Interviewer: The target is a putative oxidoreductase from unclassified Planctomycetota, possibly one domain of it: MNRSDEDSARSRPPGPRTSLVTGASSGIGRAIAEALAQRGDRVALLARRRERLEEVAAALPPASDGSAHLVLPADLTDSGAIAAAIETLRAEFGRLDLLVNDAGMGYRALVTELEPDLVRRVFATNVEGLLHMCRLAHPLLAVSASPVVVNVASVVGRRGIPGQSVYAASKAAVCSIGEALRLEWAADGIRVCTLNPALTTTGFFDAQPNPAGLPDPDLSGSATPESVALEVLALDERPRPERSLRWKWWLLGALTPIFPHLSDRLTVKRLGGGWRVPRW

The starting minibinder is: HYGLTRPEAESIARRIAAPLLEYGPGAVANDPPDDQRLFRDLAAAARKIRDGDVTDANLDRLFDLIEQV

Predicted structure:
């Protein structure tokens, strides 16, 4: 390759958008990876289970230029694994146009029944792993012409509910990180967005630890993972600071800091009763 | 009225009306149909507050709709 080819590469129209999705082997993350590949992106898929990632990647259409997708097995609780995965991404893609932080771990327990090791793992996965992903991906995002980060939090990050205090707290931390990062990264032109899904028809509730046997939520009216994936694509195309799905859950979050008594009463109502609203 | 004083109700209404209208009717297209209808009614009530029409009747309507959430 001569110098003319190298200079021409800098002036060429960009290749396909390059995207990284964490939690890509199942649920919302898989649906996001599928939607991005269908859009023509070159997608890097990150999750713990290599075999599941390979199955997902094999089913994806190739990127719009024919290039292959990338499988990155890594556990978000292992910062060395994250660093190695990002180095592979740098070597293969050279830049990152979209980072979707969807990996997460649920946990259903009353606070009096919490197991400390599970609490640590939820925060290590949902908060620390997300921070390391952002920290290590930043140099790749910074060289993109239109870089976007979508952090997948939850409506319970804006309104905690009984039986999900640890998960909700971890998602509140993700919301707060997004608020800070969109200011820190503005000078780099990196748009940081938070997406707050509500109940979605996935195996998430079945797979999460639930040692007390708390009842599953009523999933009637739940969104599909595909509809959540379309919201990620919309944020990539038209970035906004925050987008909450299911306006009723959004309203509970919006009311909480300004009228917590009403927010508590409405929350208990939506949960079908069984919880007392305190008198103040 | 829901345990709120008039100044409290007005304060909450003013603080929620603009964010509710910014959430937008297009953003509820994938919500269940009954929820979409309630949102439209709530947005109409919020528009009256945004436009400065902060009467007792309009506050009562807004909070009656919020109670259906």
């Amino acid at each position: 390759m001569n110098r003319s080819d190298e200079d021409s590469a800098r002036s060429r129209p960009p290749g396909p958008r390059t995207s990284l999705v964490t939690g890509a082997s199942s649920g919302i993350g898989r649906a996001i990876a599928e939607a991005l590949a269908q859009r023509g992106d070159r997608v890097a898929l990150l999750a713990r289970r290599r075999e599941r990632l390979e199955e997902v990647a094999a089913a994806l259409p190739p990127a719009s230029d024919g290039s292959a997708h990338l499988v990155l097995p890594a556990d978000l609780t292992d910062s060395g694994a994250i660093a190695a995965a990002i180095e592979t991404l740098r070597a293969e893609f050279g830049r990152l146009d979209l980072l979707v932080n969807d990996a997460g771990m649920g946990y259903r327990a009353l606070v009096t029944e919490l197991e400390p090791d599970l609490v640590r793992r939820v925060f290590a996965t949902n908060v620390e792993g997300l921070l390391h992903m952002c920290r290590l991906a930043h140099p790749l995002l910074a060289v993109s012409a239109s870089p976007v980060v979508v952090n997948v939090a939850s409506v319970v990050g804006r309104r905690g509910i009984p039986g999900q205090s640890v998960y909700a707290a971890s998602k509140a931390a993700v919301c707060s990180i997004g608020e800070a990062l969109r200011l820190e990264w503005a000078a780099d032109g990196i748009r940081v967005c938070t997406l707050n899904p509500a109940l979605t028809t996935t195996g998430f509730f079945d797979a999460q630890p639930n040692p007390a046997g708390l009842p599953d939520p009523d999933l009637s009216g739940s969104a599909t993972p595909e509809s959540v994936a379309l919201e990620v694509l919309a944020l990539d195309e038209r970035p906004r600071p925050e987008r909450s799905l299911r306006w009723k859950w959004w309203l509970l979050g919006a009311l909480t800091p300004i009228f917590p008594h009403l927010s508590d009463r409405l929350t208990v109502k939506r949960l079908g009763g069984g919880w007392r609203v305190p008198r103040w | 009225h829901y345990g709120l004083t008039r100044p409290e109700a007005e304060s909450i209404a003013r603080r929620i009306a603009a964010p509710l209208l910014e959430y937008g009717p297009g953003a509820v297209a994938n919500d269940p149909p009954d929820d979409q209808r309630l949102f439209r009614d709530l947005a109409a009530a919020a528009r009256k507050i945004r436009d400065g029409d902060v009467t007792d009747a309009n506050l009562d309507r807004l909070f009656d709709l919020i109670e259906q959430v």

Designer: Every structure and outcome here is a computational prediction, not an assay result.

Interviewer: The first trial makes p.Pro19Ala and p.Pro25Ala. I claim it binds better than the starting design. Agree?

Designer: Agree, it is predicted to bind better, and it becomes the template. Ala19 rests against target Trp250 as the proline did, while position 25 makes no lasting contact either way. The contacts don't explain the gain, though alanine generally suits helices better than proline.

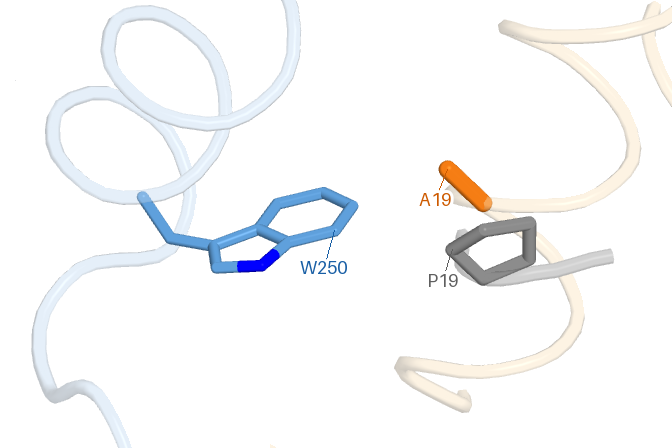
The change p.Pro19Ala beside target Trp250, with the old side chain gray, the new one orange and target residues blue. The close-ups each come from a single predicted structure, whose polar contacts are dashed; the text goes by what most predictions agree on, which may be fewer bonds.

Interviewer: Good or bad for binding: p.Ile16Leu with p.Tyr23Leu?

Designer: Very bad, in the prediction. Position 16 still meets target Leu255. But Tyr23 hydrogen-bonds to target Arg243 and the Ser244 backbone, and lies against Trp247 and Trp250; leucine keeps only Trp250. Losing the ring and hydroxyl is the likelier cause.

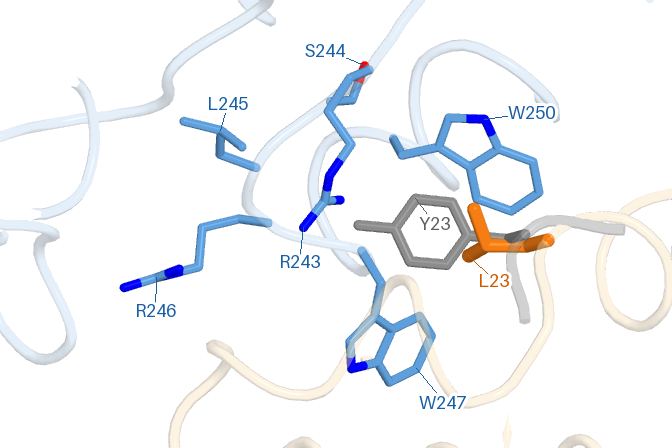
The change p.Tyr23Leu near target Arg243, Ser244, Trp247 and Trp250.

Interviewer: Does a variant with p.Val28Tyr and p.Asp35Tyr bind more tightly than the template?

Designer: No, far less tightly, as modelled. Tyr28 only grazes target Trp247, which valine sat against. Tyr35 gains a hydrogen bond to target Arg270 but gives up the aspartate's salt bridge with Lys248. Either loss could be responsible.

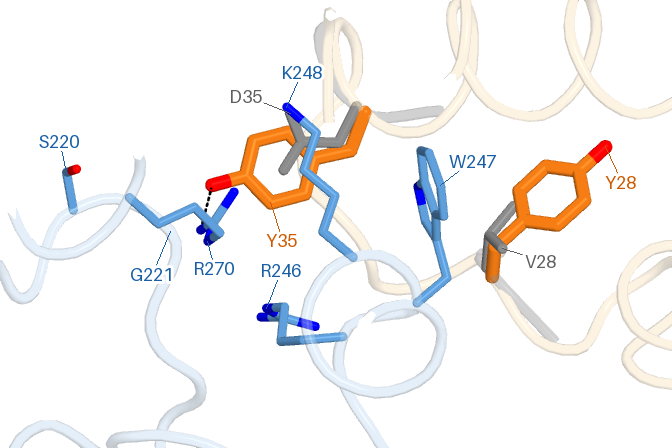
The changes p.Asp35Tyr and p.Val28Tyr near target Trp247, Lys248 and Arg270.

Interviewer: What happens to affinity with p.Asp31Met and p.Leu38Trp?

Designer: Predicted affinity falls sharply. Asp31, in a binder loop, touches target Arg246 and Trp247 and hydrogen-bonds to the latter's backbone. Methionine's side chain cannot replace that bond and only touches Trp247. Trp38 adds contact with target Lys248, but binder Tyr23 and Ala27 lose their bonds to target Arg243.

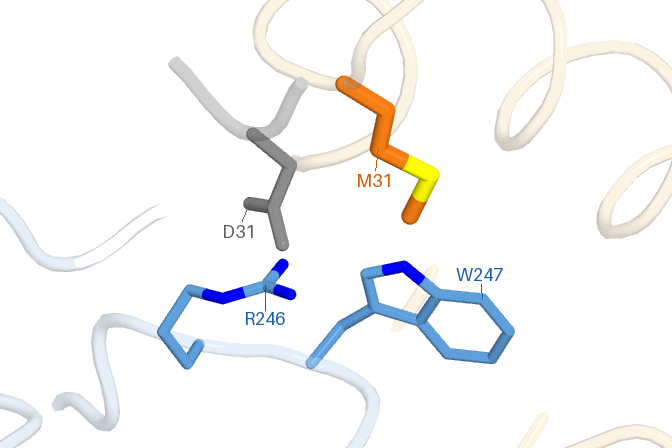
The change p.Asp31Met beside target Arg246 and Trp247.

Interviewer: Suppose I claim p.Leu20Tyr with p.Ala27Asp beats the template.

Designer: I disagree; it is predicted to bind far worse. Tyr20 reaches target Trp247 as well as Trp250. Asp27 trades a backbone hydrogen bond to target Arg243 for a salt bridge, while binder Pro32 leaves target Arg246. The new contacts may come at the expense of the surrounding fit.

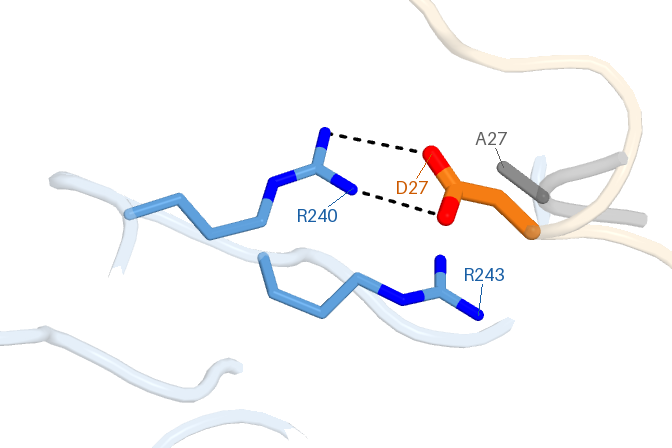
The change p.Ala27Asp near target Arg240 and Arg243.

Interviewer: Are p.Leu38Val and p.Phe39Arg good or bad for binding?

Designer: Very bad, by the prediction, and the binder cannot be placed reliably, so its new contacts are unknown. Both original residues, in the third helix, lean on target Trp247. Replacing an aromatic ring with a positive charge near target Lys248 is a plausible cause.

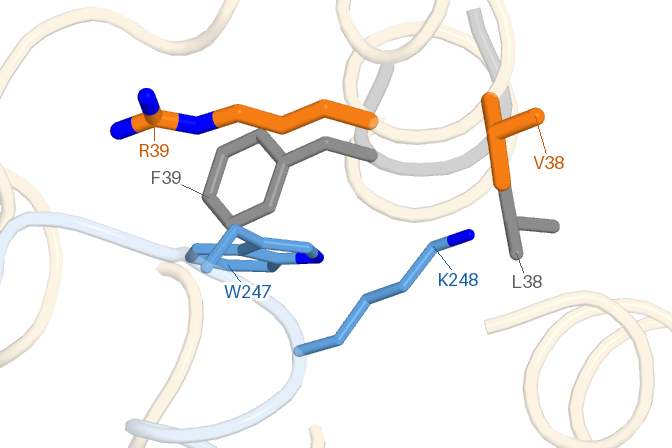
The changes p.Leu38Val and p.Phe39Arg with target Trp247 and Lys248.

Interviewer: Is binding tighter with p.Val28Ala and p.Phe63Tyr?

Designer: No, it is computed to be about as tight, so the template stays. Alanine still reaches target Trp247, suggesting that a small side chain suffices at 28. Either ring at 63 only brushes target Phe259.

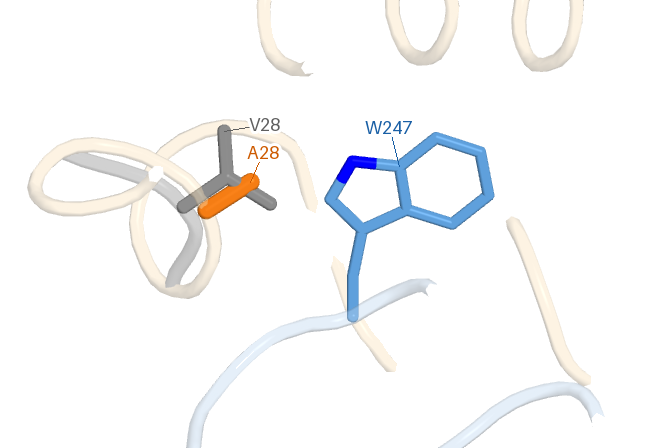
The change p.Val28Ala beside target Trp247.

Interviewer: How does affinity respond to p.Ala19Phe and p.Glu67Trp?

Designer: It is predicted to fall. Phe19 spreads from target Trp250 to Leu251, Ala254, Leu255 and Ile258. Trp67 lies along target Arg265, Leu266 and Lys269, but loses the salt bridge with Arg265. Meanwhile binder Tyr2 and Leu4 come away from target Phe259, so the added bulk may shift the binder.

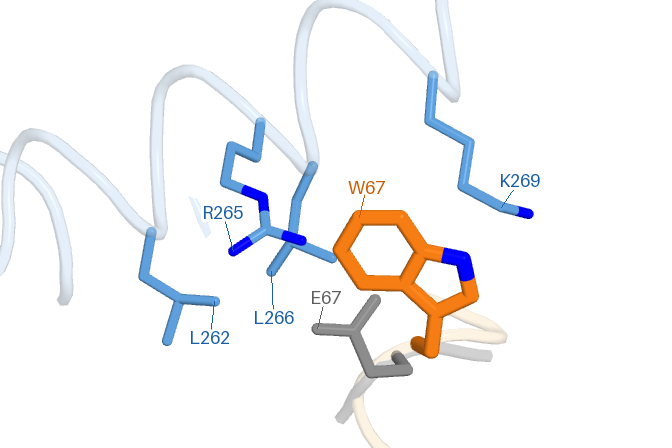
The change p.Glu67Trp near target Leu262, Arg265, Leu266 and Lys269.

Interviewer: My claim is that p.Asp31Trp with p.Pro32Thr makes a better binder. Agree or disagree?

Designer: Disagree; predicted binding is far worse. Both positions lose target Arg246, and the hydrogen bond from 31 to the target's Trp247 backbone goes. As in the Met31 variant, binder Tyr23 and Ala27 release target Arg243, suggesting that this loop holds its neighbours in place.

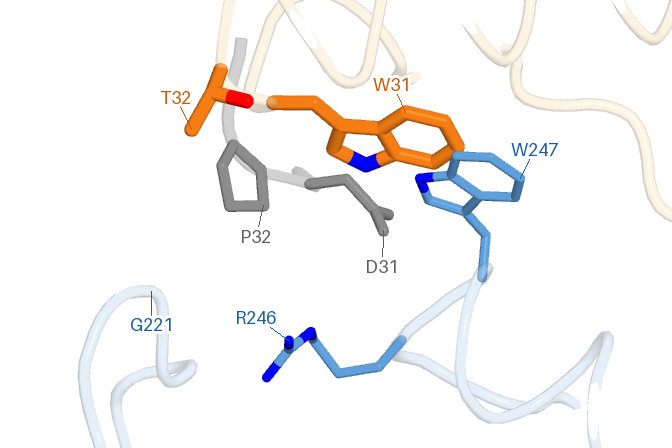
The changes p.Asp31Trp and p.Pro32Thr near target Gly221, Arg246 and Trp247.

Interviewer: Good or bad: p.Asp31Glu with p.Asp35Arg?

Designer: Predicted to be very bad, with no trustworthy placement of the binder. Glutamate keeps the charge at 31 but may be too long for the aspartate's hydrogen bond. Arginine at 35 would put a positive charge where target Lys248 had an acidic partner. Both explanations are inferences.

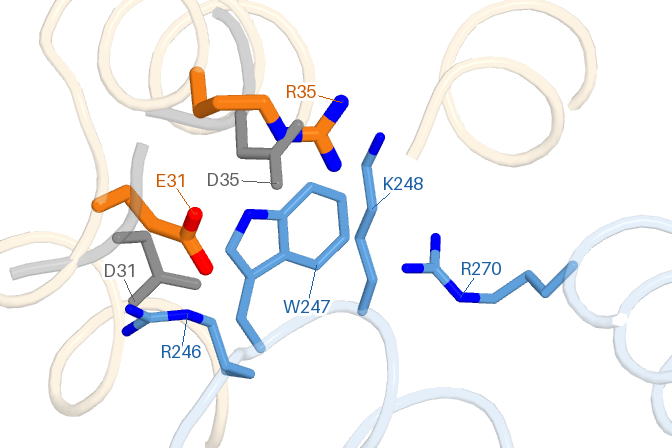
The changes p.Asp31Glu and p.Asp35Arg, laid onto the template's pose, near target Arg246, Trp247, Lys248 and Arg270.

Interviewer: Do p.Tyr2Met and p.Leu38Tyr tighten binding?

Designer: No, they are predicted to loosen it. Met2 keeps the tyrosine's contacts with target Phe259 and Leu262. Tyr38 touches target Lys248 as well as Trp247, while binder Arg15 loses target Ile258. The contacts offer no clear explanation, though both variants with a ring at 38 fare poorly.

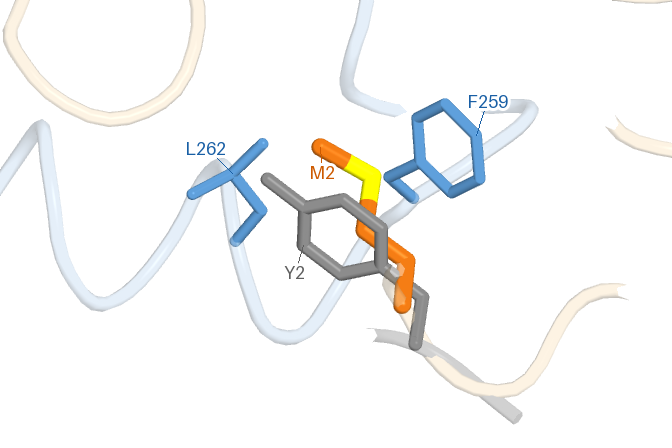
The change p.Tyr2Met near target Phe259 and Leu262, with the old binder laid onto the new pose.

Interviewer: What do p.Val28Thr and p.Leu38Asp do to affinity?

Designer: Predicted affinity rises, and this becomes the template. Threonine, similar in shape to valine, stays against target Trp247. Asp38 gives up Trp247 and forms a salt bridge with target Lys248, alongside binder Asp35. That pairing plausibly helps, although neither change appears alone.

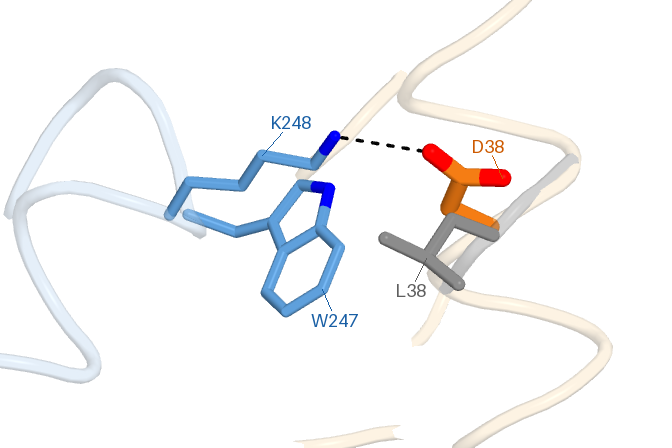
The change p.Leu38Asp near target Trp247 and Lys248.

Interviewer: I claim p.Ile12Leu with p.Gln68Lys improves on the template. Do you agree?

Designer: No, predicted binding is about equal, and the template stays. In the first helix, Leu12 adds target Ile258 to its Phe259 contact, but binder Phe63 loses Phe259. Position 68 hardly reaches target Lys269 with either residue.

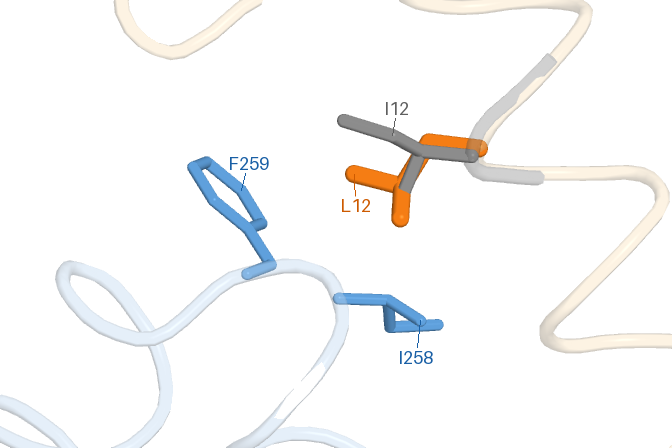
The change p.Ile12Leu beside target Ile258 and Phe259.

Interviewer: Is p.Arg15Met with p.Leu20Tyr good or bad for binding?

Designer: Very bad, as computed. Position 15 moves from target Ile258 to Phe259, which binder Tyr2 and Leu4 lose. Tyr20 only skims target Trp250, where leucine sat firmly. Both Tyr20 variants fare badly, hinting that the ring fits poorly, though each carries another change.

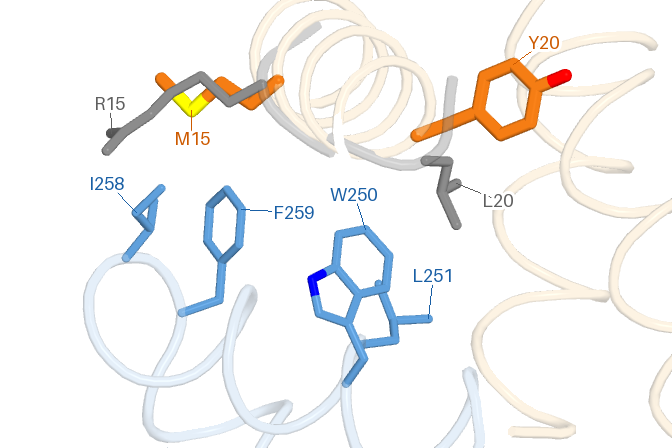
The changes p.Arg15Met and p.Leu20Tyr near target Trp250, Leu251, Ile258 and Phe259.

Interviewer: With p.Ile12Lys and p.Glu67Asp, does the binder hold more tightly?

Designer: Yes, more tightly in the prediction, and both changes are kept. Lys12 lies against target Ile258 and Phe259 and hydrogen-bonds to the Ile258 backbone, which leucine's side chain cannot do. Binder Ile16 also gains Ile258. Asp67 loses the salt bridge with target Arg265 but keeps its backbone bond to Lys269. Lys12 seems the likelier contributor, and that salt bridge looks dispensable.

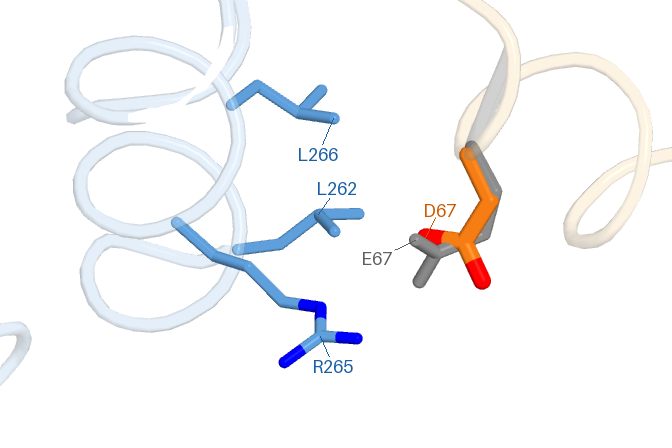
The change p.Glu67Asp near target Leu262, Arg265 and Leu266.

Interviewer: Which design is best overall?

Designer: That one, carrying p.Ile12Lys, p.Pro19Ala, p.Pro25Ala, p.Val28Thr, p.Leu38Asp and p.Glu67Asp. It is predicted to bind far better than the start, with a confidently modelled interface: HYGLTRPEAESKARRIAAALLEYGAGATANDPPDDQRDFRDLAAAARKIRDGDVTDANLDRLFDLIDQV

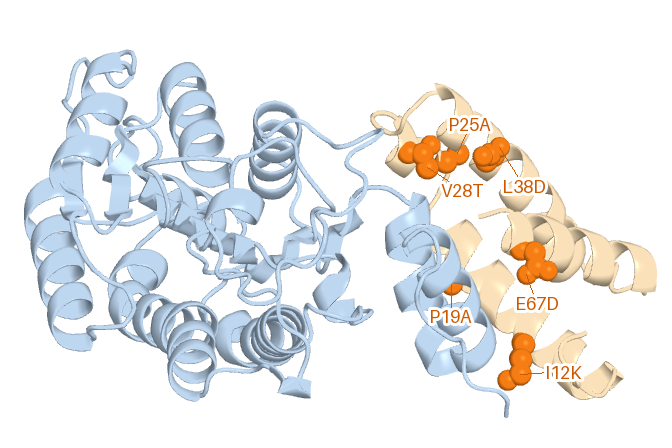
The final complex, with the target pale blue, the binder pale orange and side chains that differ from the start as orange spheres.

Interviewer: What does this target want from a binder?

Designer: The predictions favor surrounding target Trp247 with binder Tyr23, Phe39, Leu42, Val69 and a small residue at 28. Tyr23 also bonds to the target's Ser244 backbone and covers Trp250, together with Ala19 and Leu20. They favor the binder's Asp31 and Pro32 against target Arg246, and aspartates at 35 and 38 facing target Lys248. Around target Ile258 and Phe259, they favor nonpolar contact from binder Tyr2, Leu4 and Ile16, plus the long side chains of Lys12 and Arg15, with Lys12 bonding to the backbone.

They disfavor replacing binder Tyr23, Asp31 or Asp35, positive charges at 35 or 39, and large rings at 19, 20, 28, 38 or 67. All these changes come in pairs, so blame at any single position remains an inference.